Client: The target is a bacterial S4 domain protein: MQEYNAFHLRKSKKEIGMKFELNGEFIRLGDLLKAAGLTGTGGEAKQAVQDGLVNVDRKVCTERGHKIRAGQKVQFKDQTIEVVEQAK

The starting minibinder is: SLPTLKEALDDAAAIVEQGASPETLRNALKMIRRVMKADGVYREKDFEALKRAFELLRAGDKKGAIDYARKNVPGPGLRERLIWLFSKVQ

Predicted structure:
Amino acid sequence: MQEYNAFHLRKSKKEIGMKFELNGEFIRLGDLLKAAGLTGTGGEAKQAVQDGLVNVDRKVCTERGHKIRAGQKVQFKDQTIEVVEQAK
Amino acid sequence: SLPTLKEALDDAAAIVEQGASPETLRNALKMIRRVMKADGVYREKDFEALKRAFELLRAGDKKGAIDYARKNVPGPGLRERLIWLFSKVQ
Repeated sequence: MQEYNAFHLRKSKKEIGMKFELNGEFIRLGDLLKAAGLTGTGGEAKQAVQDGLVNVDRKVCTERGHKIRAGQKVQFKDQTIEVVEQAK
Repeated sequence: SLPTLKEALDDAAAIVEQGASPETLRNALKMIRRVMKADGVYREKDFEALKRAFELLRAGDKKGAIDYARKNVPGPGLRERLIWLFSKVQ
């Protein structure tokens, strides 16, 4: 009962998508959040990550230093950041 | 599978905006707690404060809910998310 009743009441909200071009093999999650303008400082990113408010590929990530690679998606606030290879 | 914490928080706010009964809000709050525990981020003081803040929001006291969350939610990331989220409720 509880699992599905909350879902039935949820309004669908369109997430705002953005792309981040990766310069190198990876970017650490906290750096990505700052570079994407979703946090103002490293402390803000740390707080959001530690409190379970950031997802990588829809799975919670509580490690600010987690390596994010091309092809992954990071969800925070109402945004989804798609990390892509740098265009040539 | 369980929703993300963001989704569970969004769901609770949406049902308050829709005029949900106390029972419906209580069930949404139980889902938030379940997700927090499954995600390894559950703290009792965080949950009890967000529960009270949502109850204020349901009672129509949007500014009171925001002020309560600001003063009483210990988790700083969760606190900022709740403040932002409550500000969007009509």

Consultant: All structures and changes in binding described here are computed predictions, with no measurement to confirm them.

Client: What does the binder replacement D11E do?

Consultant: D11, in helix 1, forms a salt bridge with target R10. The variant scores below the starting design, which remains the parent sequence. Glutamate keeps the charge and adds length, but the complex is too uncertain to show why that hurts.

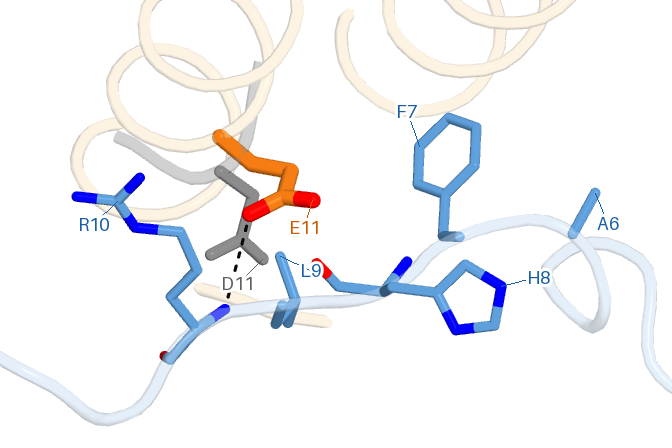
D11E with target A6, F7, H8, L9 and R10, the old side chain in gray, the new in orange and target residues in blue. Throughout, dashed lines are the polar contacts of just the one model drawn; the text follows the consensus of the predictions, so the two can differ.

Client: And G75S, in a binder loop?

Consultant: G75 only grazes target D51. Predicted binding is much stronger with serine, and this becomes the parent sequence. S75 also just grazes D51, but the binder shifts: its T4 gains a hydrogen bond to target N55, its K6 reaches target E15 and Q75, and its E7 loses a salt bridge to target R58. Serine is less flexible than glycine and may steady the loop in a useful shape.

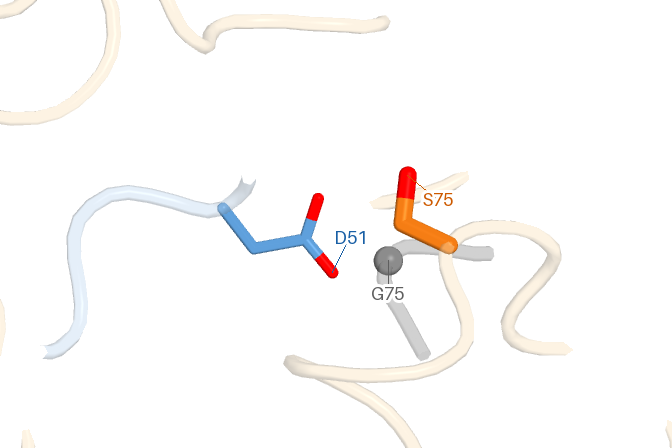
G75S with target D51.

Client: How does K6S fare in helix 1?

Consultant: K6 pairs with target E15, rests against Q75 and hydrogen bonds to the K77 backbone. The replacement outperforms the parent sequence in silico and is kept. S6 only brushes target L53 and N55, while binder D10 gains a salt bridge to target K13 and binder A14 meets target L9. A small side chain may let the helix settle more comfortably.

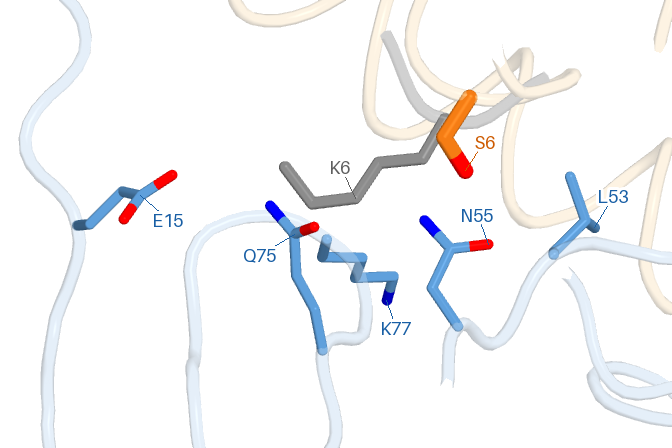
K6S with target E15, L53, N55, Q75 and K77.

Client: What about S75D, back in the loop?

Consultant: S75 lies at the edge of contact with target D51. Aspartate is predicted to bind much worse, so serine stays. No reliable arrangement emerges, though repulsion between the new negative charge and D51 is a plausible cause.

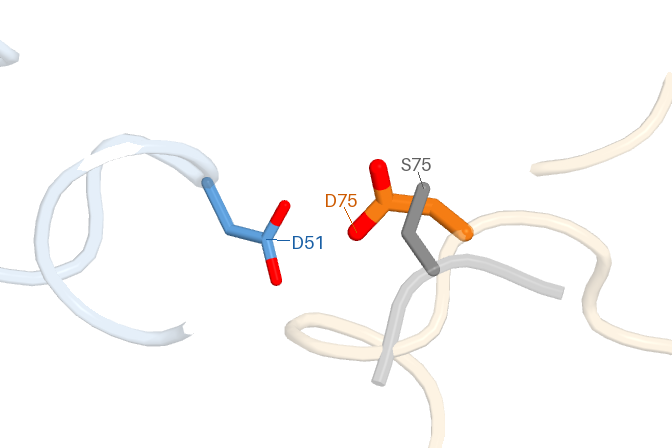
S75D with target D51.

Client: What happens with W84A, in helix 5?

Consultant: The tryptophan lies against target K77 and D78. This step scores far below the parent sequence. Alanine makes no lasting target contact, and a new contact between binder V41 and target G52 does not compensate. The broad ring probably supplies packing that a methyl group cannot.

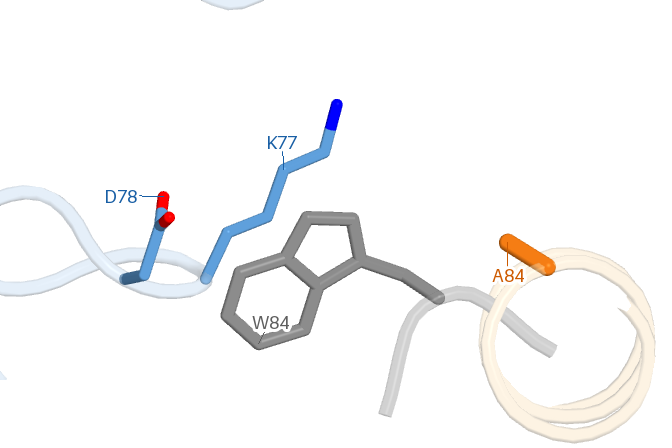
W84A with target K77 and D78.

Client: And G77Q, in the same helix?

Consultant: G77 hydrogen bonds through its backbone to target D51. With glutamine, predicted binding is much weaker. The binder cannot be placed with confidence, but I suspect that such a close backbone approach leaves little room for a side chain.

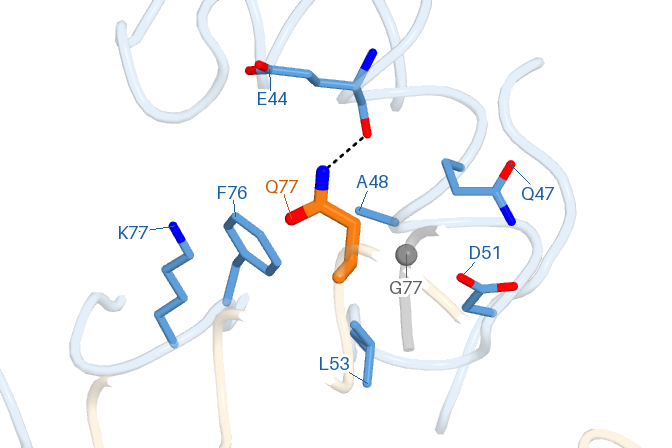
G77Q with target E44, Q47, A48, D51, L53, F76 and K77.

Client: What does Q18M do?

Consultant: Q18, in helix 1, sits against target L9. The variant scores about level with the parent sequence and is not kept. Methionine hardly reaches L9, and binder D10 loses its salt bridge to target K13. The added hydrophobicity seems to find little use here.

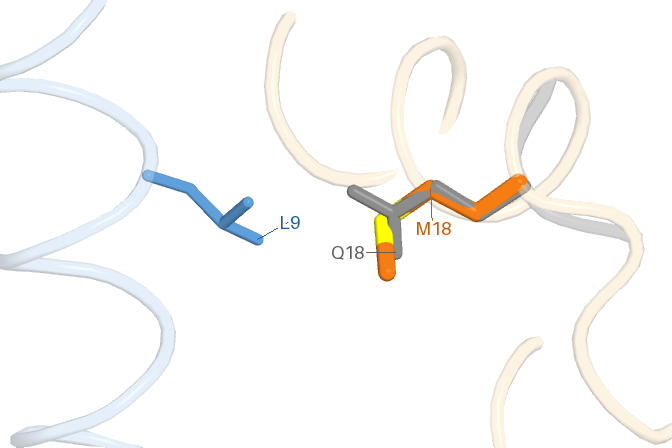
Q18M with target L9, the old binder overlaid on the new pose.

Client: How about reversing a charge with D10R?

Consultant: In the parent sequence, D10 of helix 1 pairs with target K13. Arginine underperforms in silico by a wide margin. The binder shifts, and its R10 and R81 both form salt bridges with target D78. Meanwhile binder D11, A14 and W84 lose their contacts with target R10, L9 and K77, respectively. The new pairings apparently fail to repay that disruption.

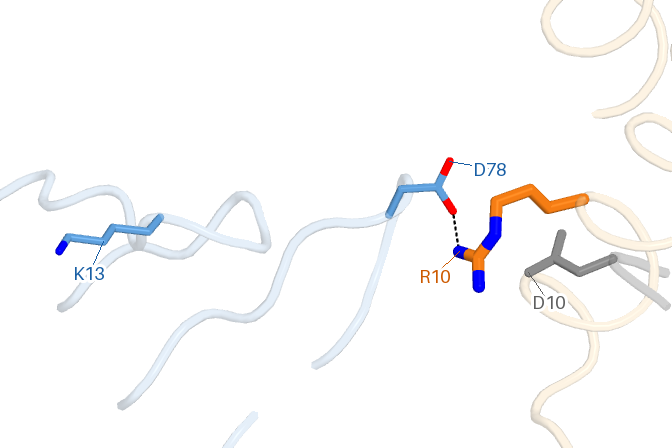
D10R with target K13 and D78.

Client: What if helix 5 carries W84R?

Consultant: W84 contacts both a basic and an acidic target residue, K77 and D78. The variant is predicted to bind far worse than the parent sequence. Arginine could in principle pair with D78, but there is no dependable structure to inspect. Losing the ring and placing a positive charge near K77 may both contribute.

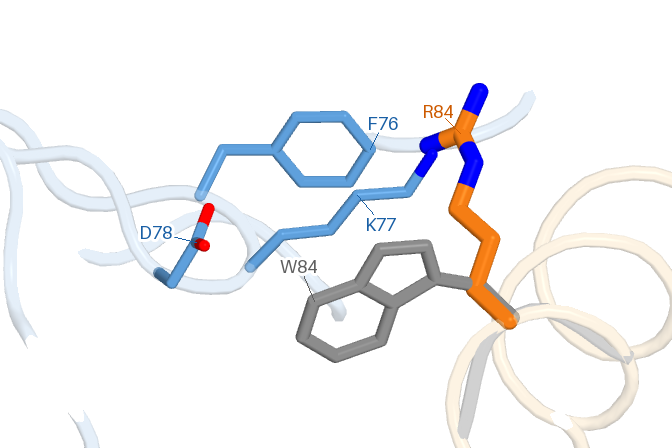
W84R with target F76, K77 and D78, the variant overlaid on the earlier design's pose.

Client: And W84Y?

Consultant: This exchanges the ring lying on target K77 and D78 for a smaller one. It scores below the parent sequence. The binder moves, and tyrosine only skims D78. The penalty is milder than with alanine or arginine, suggesting that another aromatic ring is a partial substitute.

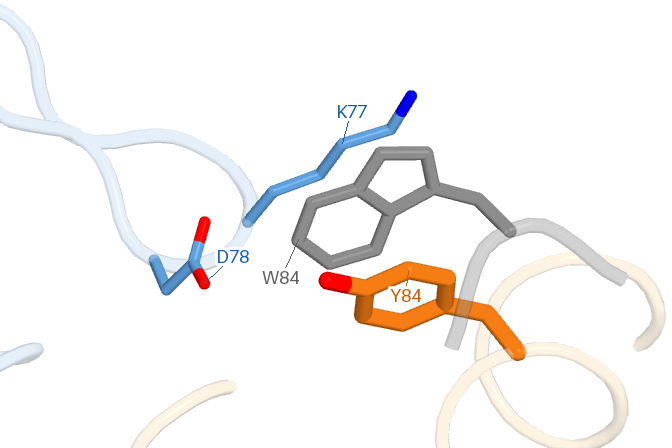
W84Y with target K77 and D78.

Client: How does W84H compare?

Consultant: Again the starting point is tryptophan against target K77 and D78. Predicted binding is weaker, so W84 stays. Histidine holds no consistent contact, although salt bridges appear from binder E7 to target R10 and from binder K88 to target D78. Its ring is probably too small to cover the same surface.

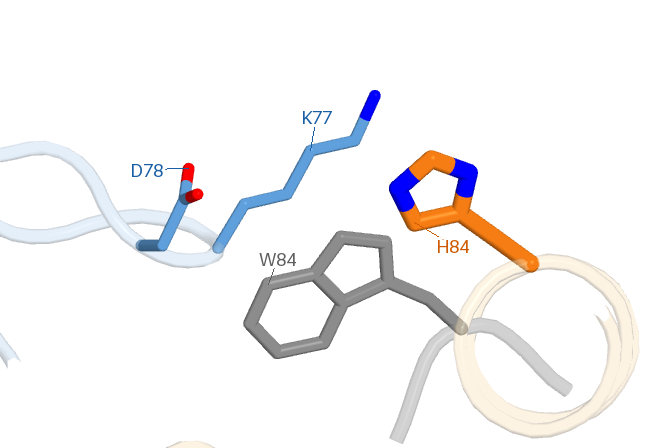
W84H with target K77 and D78.

Client: What about Q18H, in helix 1?

Consultant: The parent sequence still has Q18 against target L9. Predicted binding is essentially unchanged, and glutamine is retained. Histidine makes no stable target contact. Together with the methionine result, this suggests that touching L9 from here contributes little.

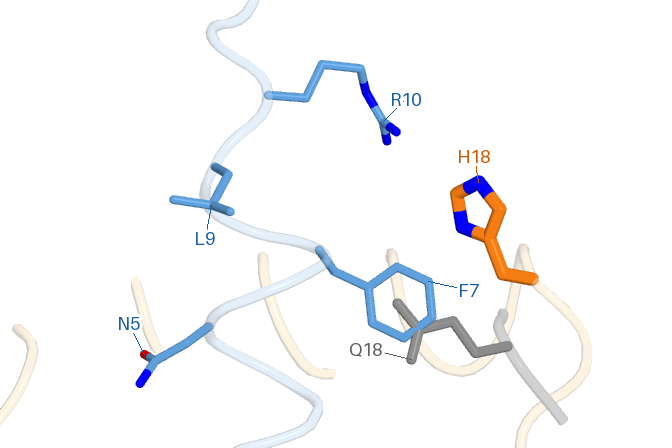
Q18H with target N5, F7, L9 and R10.

Client: What comes of V41A?

Consultant: V41 reaches from a binder loop to rest on target D51. This step underperforms the parent sequence in silico. Alanine loses that contact, and binder D39 also comes away from target V60. Valine's branched side chain likely helps seat this whole stretch.

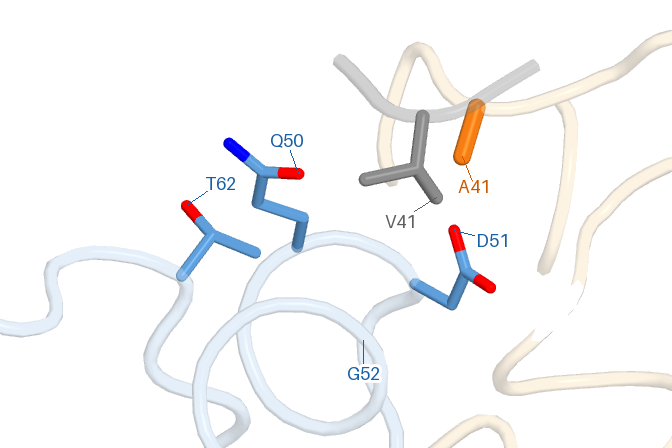
V41A with target Q50, D51, G52 and T62.

Client: And S6R, in helix 1?

Consultant: S6 makes only faint contact with target L53 and N55. Arginine is predicted to bind worse, so serine remains. R6 forms a salt bridge with target E15, hydrogen bonds to the L53 and K77 backbones, and leans on L53 and Q75, but binder W84 loses target K77. As with lysine, a long positive side chain may make its own contacts at the expense of the fit elsewhere.

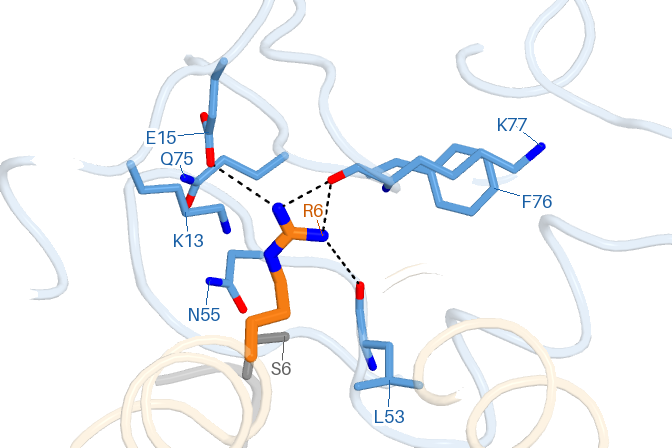
S6R with target K13, E15, L53, N55, Q75, F76 and K77.

Client: How does R81Y fare?

Consultant: R81, in helix 5, lies across target L53 and K77. Tyrosine scores above the parent sequence and is carried forward. It touches the same residues, while binder S6 gains a hydrogen bond to target N55 and binder A14 leaves target L9. A rigid ring may suit leucine and the hydrocarbon stem of lysine, and it removes a positive charge near K77.

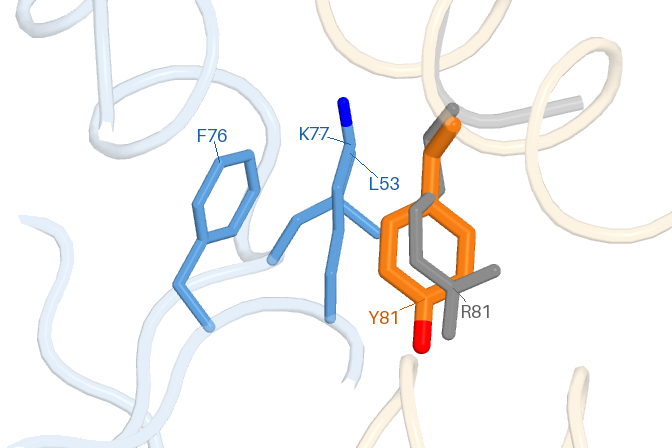
R81Y with target L53, F76 and K77.

Client: What does D39Q do in helix 2?

Consultant: D39 rests against target V60. The variant performs about the same in silico as the parent sequence and is not adopted. Glutamine keeps that contact, while binder T4 meets target V60 and binder Y81 meets target F76. The negative charge at this position appears dispensable.

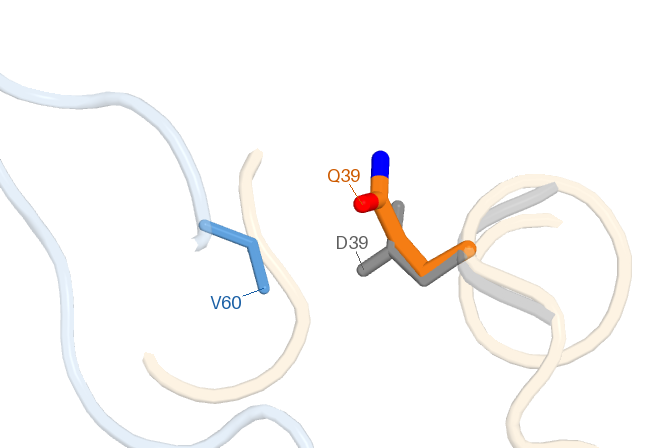
D39Q with target V60, the old binder overlaid on the new pose.

Client: Which design ranks highest overall?

Consultant: The one carrying K6S/G75S/R81Y. It is predicted to bind far better than the starting design, and its interface is modelled with confidence.

Its sequence is: SLPTLSEALDDAAAIVEQGASPETLRNALKMIRRVMKADGVYREKDFEALKRAFELLRAGDKKGAIDYARKNVPSPGLREYLIWLFSKVQ

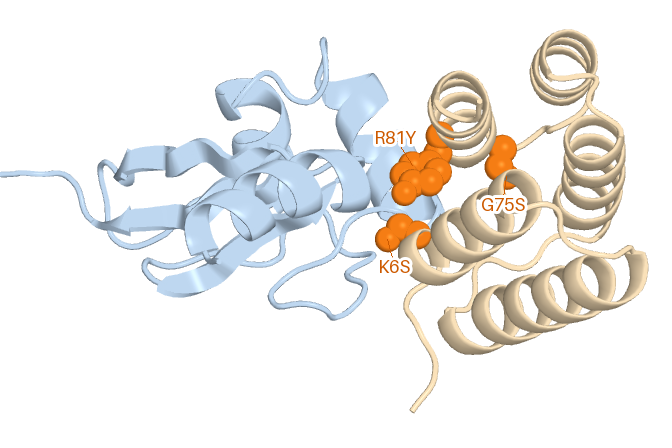
The whole final complex, with the target pale blue, the binder pale orange and the side chains of K6S/G75S/R81Y as orange spheres.

Client: So what does this target want from a binder?

Consultant: The predictions favor a close fit around target D51, which takes backbone hydrogen bonds from binder G77 and L78 and packing from V41, while binder P76 meets target Q47. They prefer glycine at binder position 77, valine over alanine at 41, and small, neutral serine at 75.

Along helix 5, they favor aromatic side chains: Y81 against target L53 and K77, and the large W84 ring against target K77 and D78, with binder K88 pairing with D78. Near the binder's N-terminus, small hydroxyl-bearing T4 and S6 hydrogen bond to target N55, and hydrophobic L5 covers target L53. Binder positions 18 and 39 tolerate the replacements tried.

The predictions disfavor long positive side chains at binder position 6, arginine at 10, glutamate at 11, aspartate at 75, glutamine at 77 and every tested substitute for W84. Extra salt bridges do not by themselves strengthen predicted binding, particularly when the tryptophan's packing is lost.